# Edits to a minibinder against an oxidized purine nucleoside triphosphate hydrolase

The target was an oxidized purine nucleoside triphosphate hydrolase from Endogonaceae, possibly a single domain of it.

Target sequence: MTEVRIASKKIFTLVLLHIEAQKKILLGFKKRGFGADRYNGFGGKVEAGETIEAAAYRELEEEAGITTDVLEKVGLLWFTFRGDTKGLEVHVFRAASYNGVPMESEEMKPQWFPTSEIPFSQMWADDHHWFPLFLSGKKFVGKFHFLEDQVTITGKVLDVVDELPEGFDIGIDSC

Starting binder sequence: QNDSSEERRRQLMQRARALRRMIRRAQQRIYRVMQLYQEYRQNGGDGDELAELMEQLQRLFRRLRALRRMLREVMQQLQ

Predicted structure:
């Protein structure tokens, strides 16, 4: 039961392609690495020399083989894990359209889901809390604390906001 | 049928264009990360930062090889 202080953060992107008129969303089955064997949106770590938005566009193409002309910032999520000094700052984007044809990569296998059949039981445990906000067009800020098992959530804060903050401050947001 | 074959060919051509674009971007990214690596090294950069950049380069090279393989496979299907 030892909680450690968060000493650093890593910045990630997450893109959700939601075709509202067709009531479908594109998710990918993660084939390896962190979060393997779960469905998720498309994204990854923001790399040196790149903006958060550029990383979001890049990761969508790398993981699903498609592009989009516009990404909308819709959410900001903070993840912490018991026993880990790193916090994960995740910038959530919405894409409403795409160019190309989804294709499998080494990392992800894209699959369309009806929005009424989103496979939450095969996704990260936080997703069912905030996906309804995403689907209804709300902007949100969330904080989730997981146990070491990466399944059990023991702390949750989730708010609808008018404008997203630029990011999280470790000293303020890690308490 | 002619319409079904034309649609499949159209999809394969779209995939080939996407793969070519991704290959160019991977090559450009490799160049940029190599420049960052040189800058950090010349300016006394942190060893952990240099190691992260090297890992990024290794991932980019592996991805470039995978993309080239995928493009070759798509081009074979277009024959």

All structures and binding effects described here were computed, so experiments might show something different.

## Leu36→Met

The first candidate, Leu36→Met in the binder's first helix, left predicted binding essentially unchanged. Leucine had rested against Ala48 in a target loop, whereas the more flexible methionine found no lasting partner. This small contact appeared to matter little, and the starting sequence remained the working design.

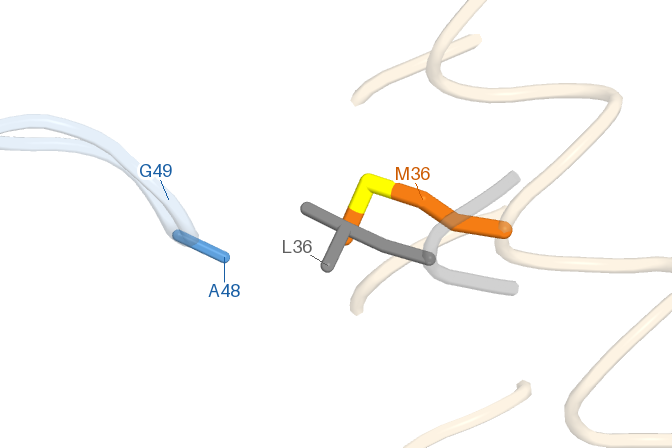
Binder Leu36→Met near target Ala48 and Gly49, with the old side chain in gray, the new one in orange and target residues in blue. Here and below, any dashes link polar atoms that lie close in one sampled model; the discussion ignores those that don't recur across predictions.

## Leu19→Met and Met22→Tyr

Combining Leu19→Met with Met22→Tyr in the first helix weakened predicted binding. Leu19 had lain against target Met103 and Met22 against target Glu61, but the edited binder could not be placed with confidence. A rigid aromatic ring may have fitted poorly where methionine could bend, although either edit could have been responsible. Neither was kept.

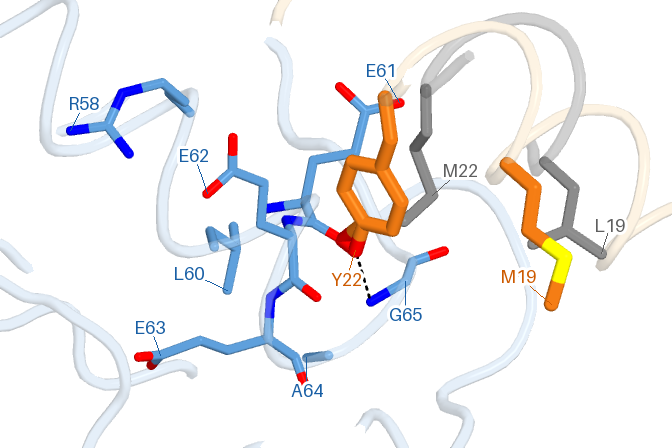
Binder Leu19→Met and Met22→Tyr, with target Arg58 and the stretch from Leu60 to Gly65.

## Leu60→Gln

Leu60→Gln, in the second helix, improved predicted binding. Leucine had made no consistent contact, while glutamine just reached target Glu47 and Glu62. Binder Arg25 also gained packing against target Glu61. A polar amide plausibly suited these acidic surroundings better than a hydrocarbon, though such light contacts explained the gain only in part. This candidate became the working design.

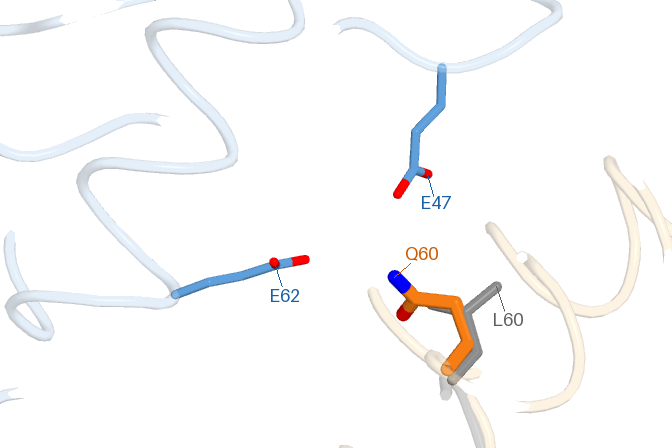
Binder Leu60→Gln beside target Glu47 and Glu62.

## Gln56→Met

The predicted effect of Gln56→Met, also in the second helix, was negative. Both side chains lay against target Glu47, so the contacts offered no clear explanation. One possibility was that glutamine, which can donate hydrogen bonds, made a better neighbour for a carboxylate. Gln56 was retained.

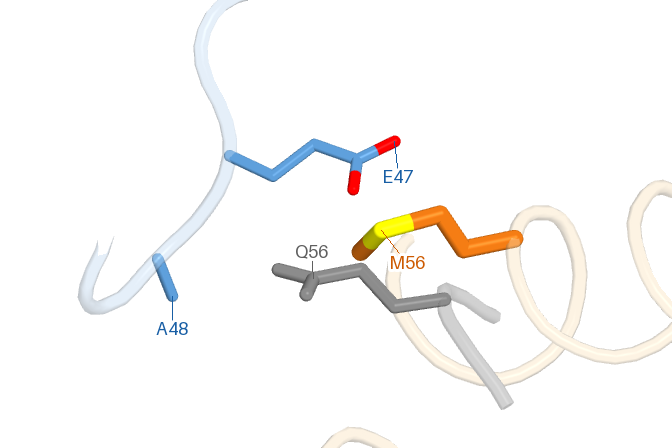
Binder Gln56→Met beside target Glu47 and Ala48.

## Ala18→Gln

Predicted binding was stronger with Ala18→Gln in the first helix. Alanine had only grazed target Gly65, but the longer glutamine formed hydrogen bonds to the backbone of both Gly65 and Val101. Binder Gln60 also gained a hydrogen bond to target Glu62. Loops often leave backbone groups available for pairing, and the amide seemed to have the reach and chemistry to link these two loops. The edit joined the working design.

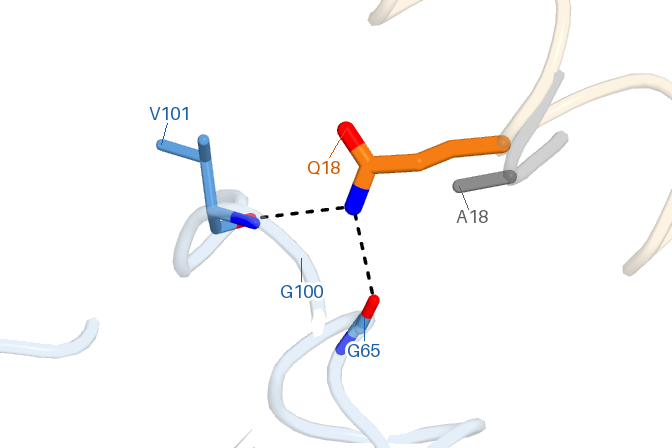
Binder Ala18→Gln among target Gly65, Gly100 and Val101.

## Arg59→Tyr and Arg63→Thr

Together, Arg59→Tyr and Arg63→Thr in the second helix caused a large predicted loss. Arg59 had formed a salt bridge with target Glu47. Arg63 had formed one with target Glu62, while also packing against that residue and hydrogen bonding to its backbone. With both replaced, no reliable binding arrangement emerged. Removing positive charge opposite an acidic surface was a likely cause, but the share of each edit was unknown. Both arginines stayed.

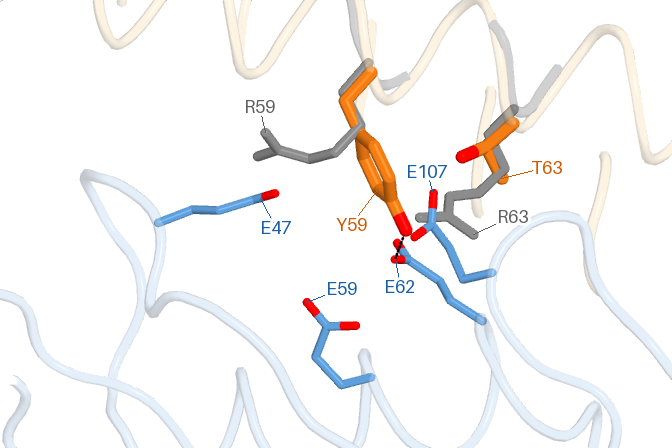
Binder Arg59→Tyr and Arg63→Thr, with target Glu47, Glu59, Glu62 and Glu107.

## Arg25→Ala

Arg25→Ala, in the first helix, reduced predicted binding. Arginine had both packed against target Glu61 and formed a salt bridge with it, whereas alanine kept no contact with the target. As a single edit, this gave fairly direct support for a long, positive side chain at that position. The working design kept Arg25.

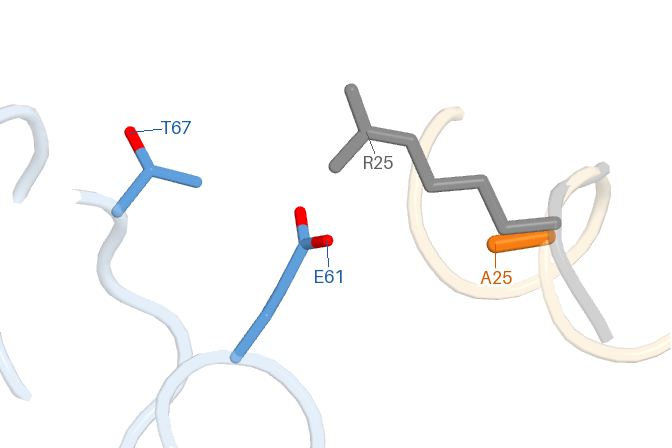
Binder Arg25→Ala near target Glu61 and Thr67.

## Gln18→Tyr

The candidate carrying Gln18→Tyr was inferior by the score. Tyrosine gave up the hydrogen bonds to the backbone of target Gly65 and Val101, bonding instead to the backbone of Glu62 and leaning on Gly65 and Met103.

The binder also shifted on the target. Its Arg15 gained a hydrogen bond to the backbone of target Glu104, its Gln56 one to Glu47, and its Arg63 a salt bridge with Glu106. However, binder Leu19 and Met22 both came away from target Met103, and Met22 also left Gly65. The ring apparently fitted only at the expense of neighbouring packing, for which the new polar contacts did not compensate. The edit was discarded.

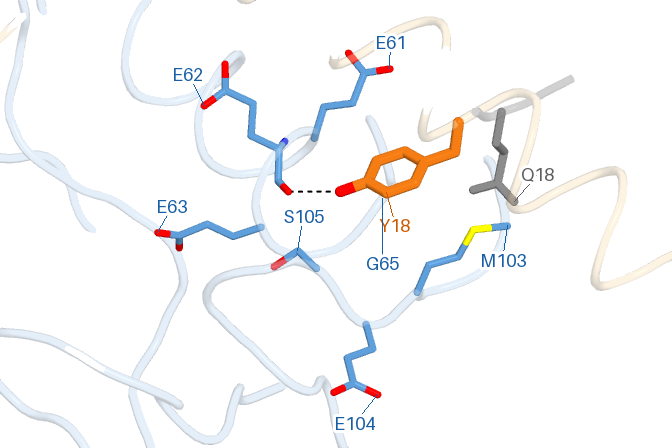
Binder Gln18→Tyr, with target Glu61, Glu62, Glu63, Gly65, Met103, Glu104 and Ser105.

## Gln18→Glu

With Gln18→Glu, predicted binding was much weaker. Glutamate lost the backbone hydrogen bonds and merely brushed target Gly100 and Val101. Farther away, binder Arg63 lost its salt bridge with target Glu62, and binder Ala66 and Arg69 lost their respective packing and salt bridge with target Glu106. Glutamate has nearly the shape of glutamine, but it is negative and cannot donate hydrogen bonds to backbone carbonyls. The comparison suggested that length alone was insufficient, and Gln18 stayed.

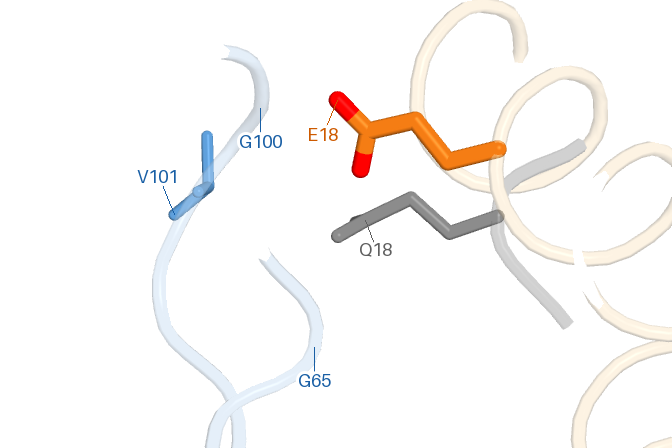
Binder Gln18→Glu among target Gly65, Gly100 and Val101.

## Leu53→Met

Leu53→Met, in the second helix, had a neutral predicted effect. Methionine settled against target Ala48, which leucine had only skimmed, and binder Gln56 gained hydrogen bonds to target Glu47 and the backbone of Ala48. These additions brought no evident benefit, so the edit was not carried forward.

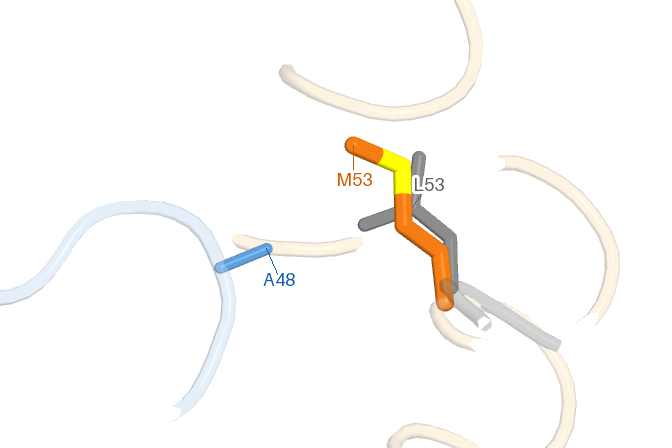
Binder Leu53→Met beside target Ala48.

## Glu55→Asp

Predicted binding was about the same after Glu55→Asp in the second helix. Neither side chain engaged the target consistently, and the edit shortened the residue while preserving its charge. The working design kept Glu55.

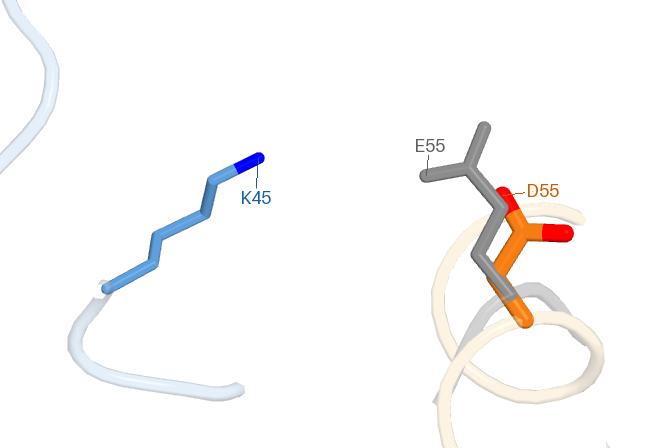
Binder Glu55→Asp, shown with target Lys45.

## Gln18→Val

Gln18→Val produced a large predicted loss. Valine packed against target Met103, but its short, nonpolar side chain could not reproduce the hydrogen bonds to the backbone of Gly65 and Val101. Binder Met22 also lost its contact with target Met103. Like alanine, tyrosine and glutamate, valine failed to link the two loops, which pointed to that link as glutamine's advantage. The edit was rejected.

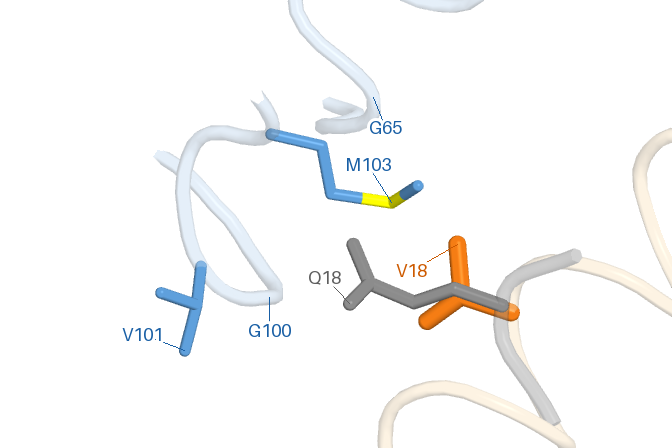
Binder Gln18→Val among target Gly65, Gly100, Val101 and Met103.

## Arg21→Asn and Arg63→Lys

Pairing Arg21→Asn in the first helix with Arg63→Lys in the second gave a predicted gain. Asn21 made no regular contact, giving up the salt bridge from Arg21 to target Glu61. Lys63 preserved the packing and salt bridge with target Glu62, but lost the backbone hydrogen bond and lay near the similarly charged target Arg58.

Elsewhere, binder Gln18 gained packing on target Gly100, and binder Gln56 formed hydrogen bonds to target Glu47 and the backbone of Ala48, while binder Gln60 lost its bond to target Glu62. The edited residues' own contacts did not explain the improvement, which may have reflected a better fit across the interface. Neither edit could be credited alone, and both entered the working design.

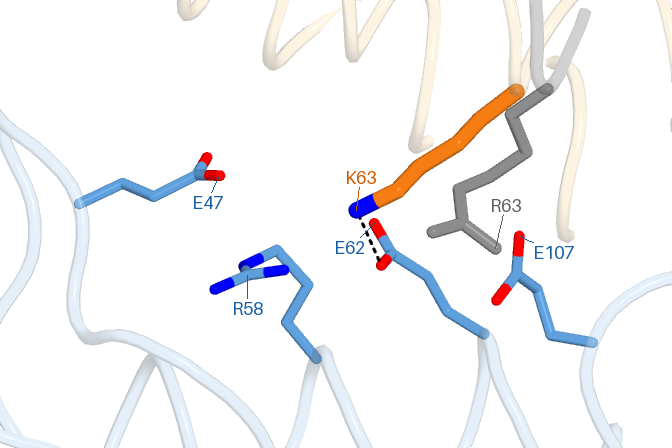
Binder Arg63→Lys, with target Glu47, Arg58, Glu62 and Glu107.

## Phe61→Tyr

Phe61→Tyr, in the binder's second helix, left predicted binding unchanged. Neither ring maintained contact with the target, so the added hydroxyl presumably had no partner there. Phenylalanine was retained.

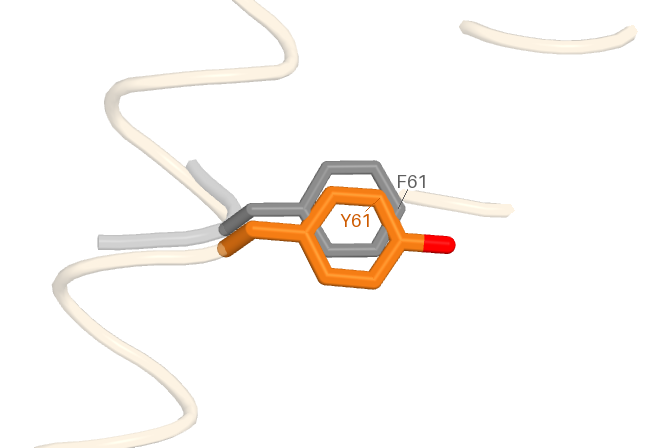
Binder Phe61→Tyr, with no target residue close enough to be drawn.

## Gln11→Leu

The candidate with Gln11→Leu in the first helix was comparable by the score. This position lay clear of the target with either side chain. Binder Met22 lost its packing on target Met103, and binder Gln56 its hydrogen bond to target Glu47, with no apparent cost. The edit was not adopted.

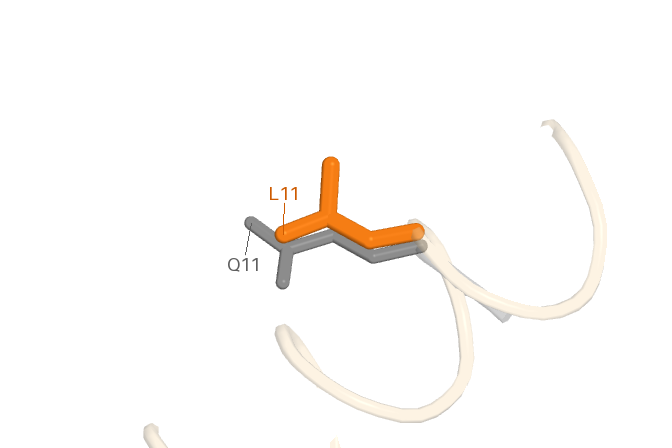
Binder Gln11→Leu, with no target residue near enough to be shown.

## Glu49→Met and Glu52→Lys

Glu49→Met and Glu52→Lys, made together in the second helix, brought neither a predicted gain nor a loss. Binder Glu52 had formed salt bridges with target Lys10 and Lys45 in the starting design, but these were already absent from the working design, perhaps explaining why charge reversal was tolerated. Neither position held a contact before or after editing, although binder Met22 came away from target Met103. Both glutamates were kept.

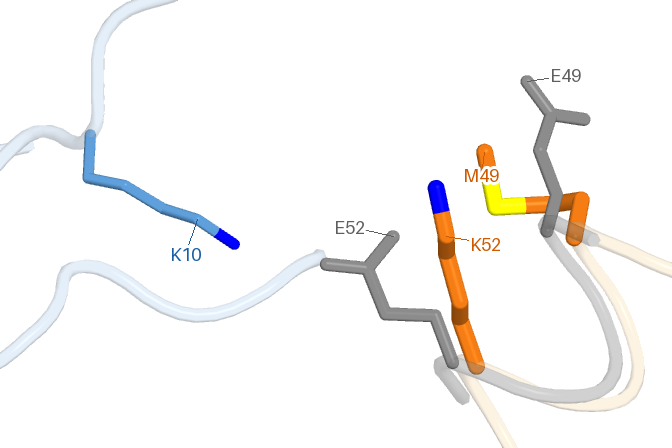
Binder Glu49→Met and Glu52→Lys, shown with target Lys10.

## Arg10→Ala and Met54→Ala

Predicted binding held level with Arg10→Ala in the first helix and Met54→Ala in the second. Neither the long side chains nor the alanines replacing them had a persistent partner on the target, consistent with little role in the interface. The working design stayed as it was.

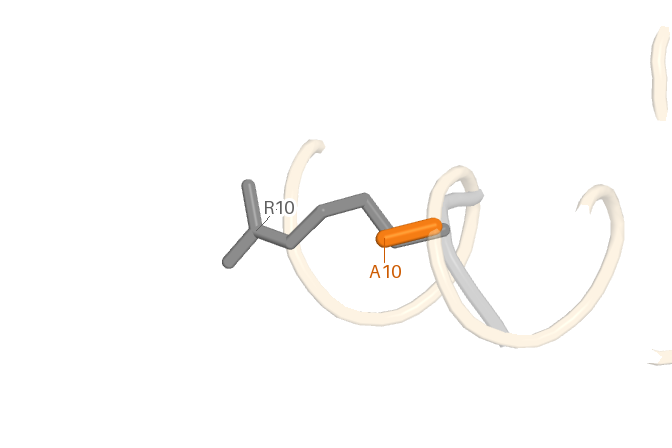
Binder Arg10→Ala, with no target residue close enough to appear.

## Gln56→Met in a later background

Applied to the updated working design, Gln56→Met again reduced predicted binding. Glutamine now packed against target Glu47 and Ala48, with hydrogen bonds to Glu47 and to the backbone of Ala48. Methionine preserved only the packing on Glu47. The loss in both backgrounds suggested a preference for a polar amide beside this loop, although only here did lost hydrogen bonds accompany it. Gln56 was kept.

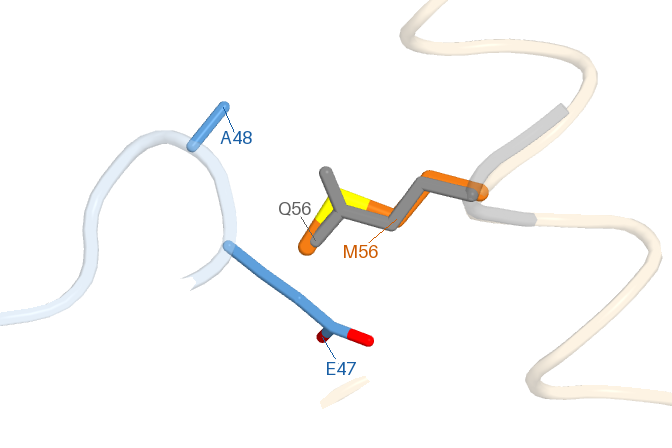
Binder Gln56→Met in the later background, beside target Glu47 and Ala48.

## The resulting design

The best design carried Ala18→Gln, Arg21→Asn, Leu60→Gln and Arg63→Lys. Its predicted binding was much stronger than that of the starting design, and its interface was modelled with confidence.

Final binder sequence: QNDSSEERRRQLMQRARQLRNMIRRAQQRIYRVMQLYQEYRQNGGDGDELAELMEQLQRQFRKLRALRRMLREVMQQLQ

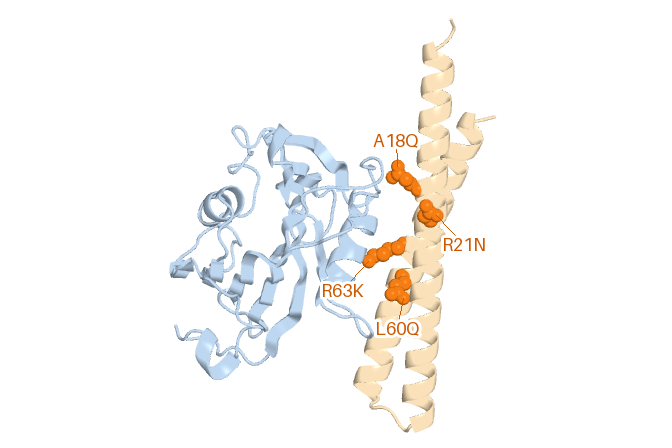
The whole final complex, with the target in pale blue, the binder in pale orange and side chains that differ from the start as orange spheres.

## What the predictions favored

The predictions favored neutral amides facing the target's loops. The clearest case was binder Gln18, which linked the backbone of target Gly65 and Val101 and outperformed every alternative tried. Binder Gln56 was preferred to methionine beside target Glu47 and Ala48, and binder Gln60 to leucine near target Glu47 and Glu62.

Long, positive side chains suited the target's glutamates. Binder Arg25 paired with target Glu61, Arg59 with Glu47, Lys63 and Arg29 with Glu62, and Arg69 with Glu106. Of these, only Arg25 was tested alone, and the salt bridge from binder Arg21 could be given up in the company of Arg63→Lys. Binder Arg15, Gln18, Leu19 and Met22 supplied packing around target Met103.

The predictions argued against a small, aromatic or acidic residue at binder position 18, alanine at 25 and methionine at 56. They also disfavored removing the charges at 59 and 63 together, or combining Met19 with Tyr22. Edits outside the interface, or to the nonpolar contacts with target Ala48, made little predicted difference.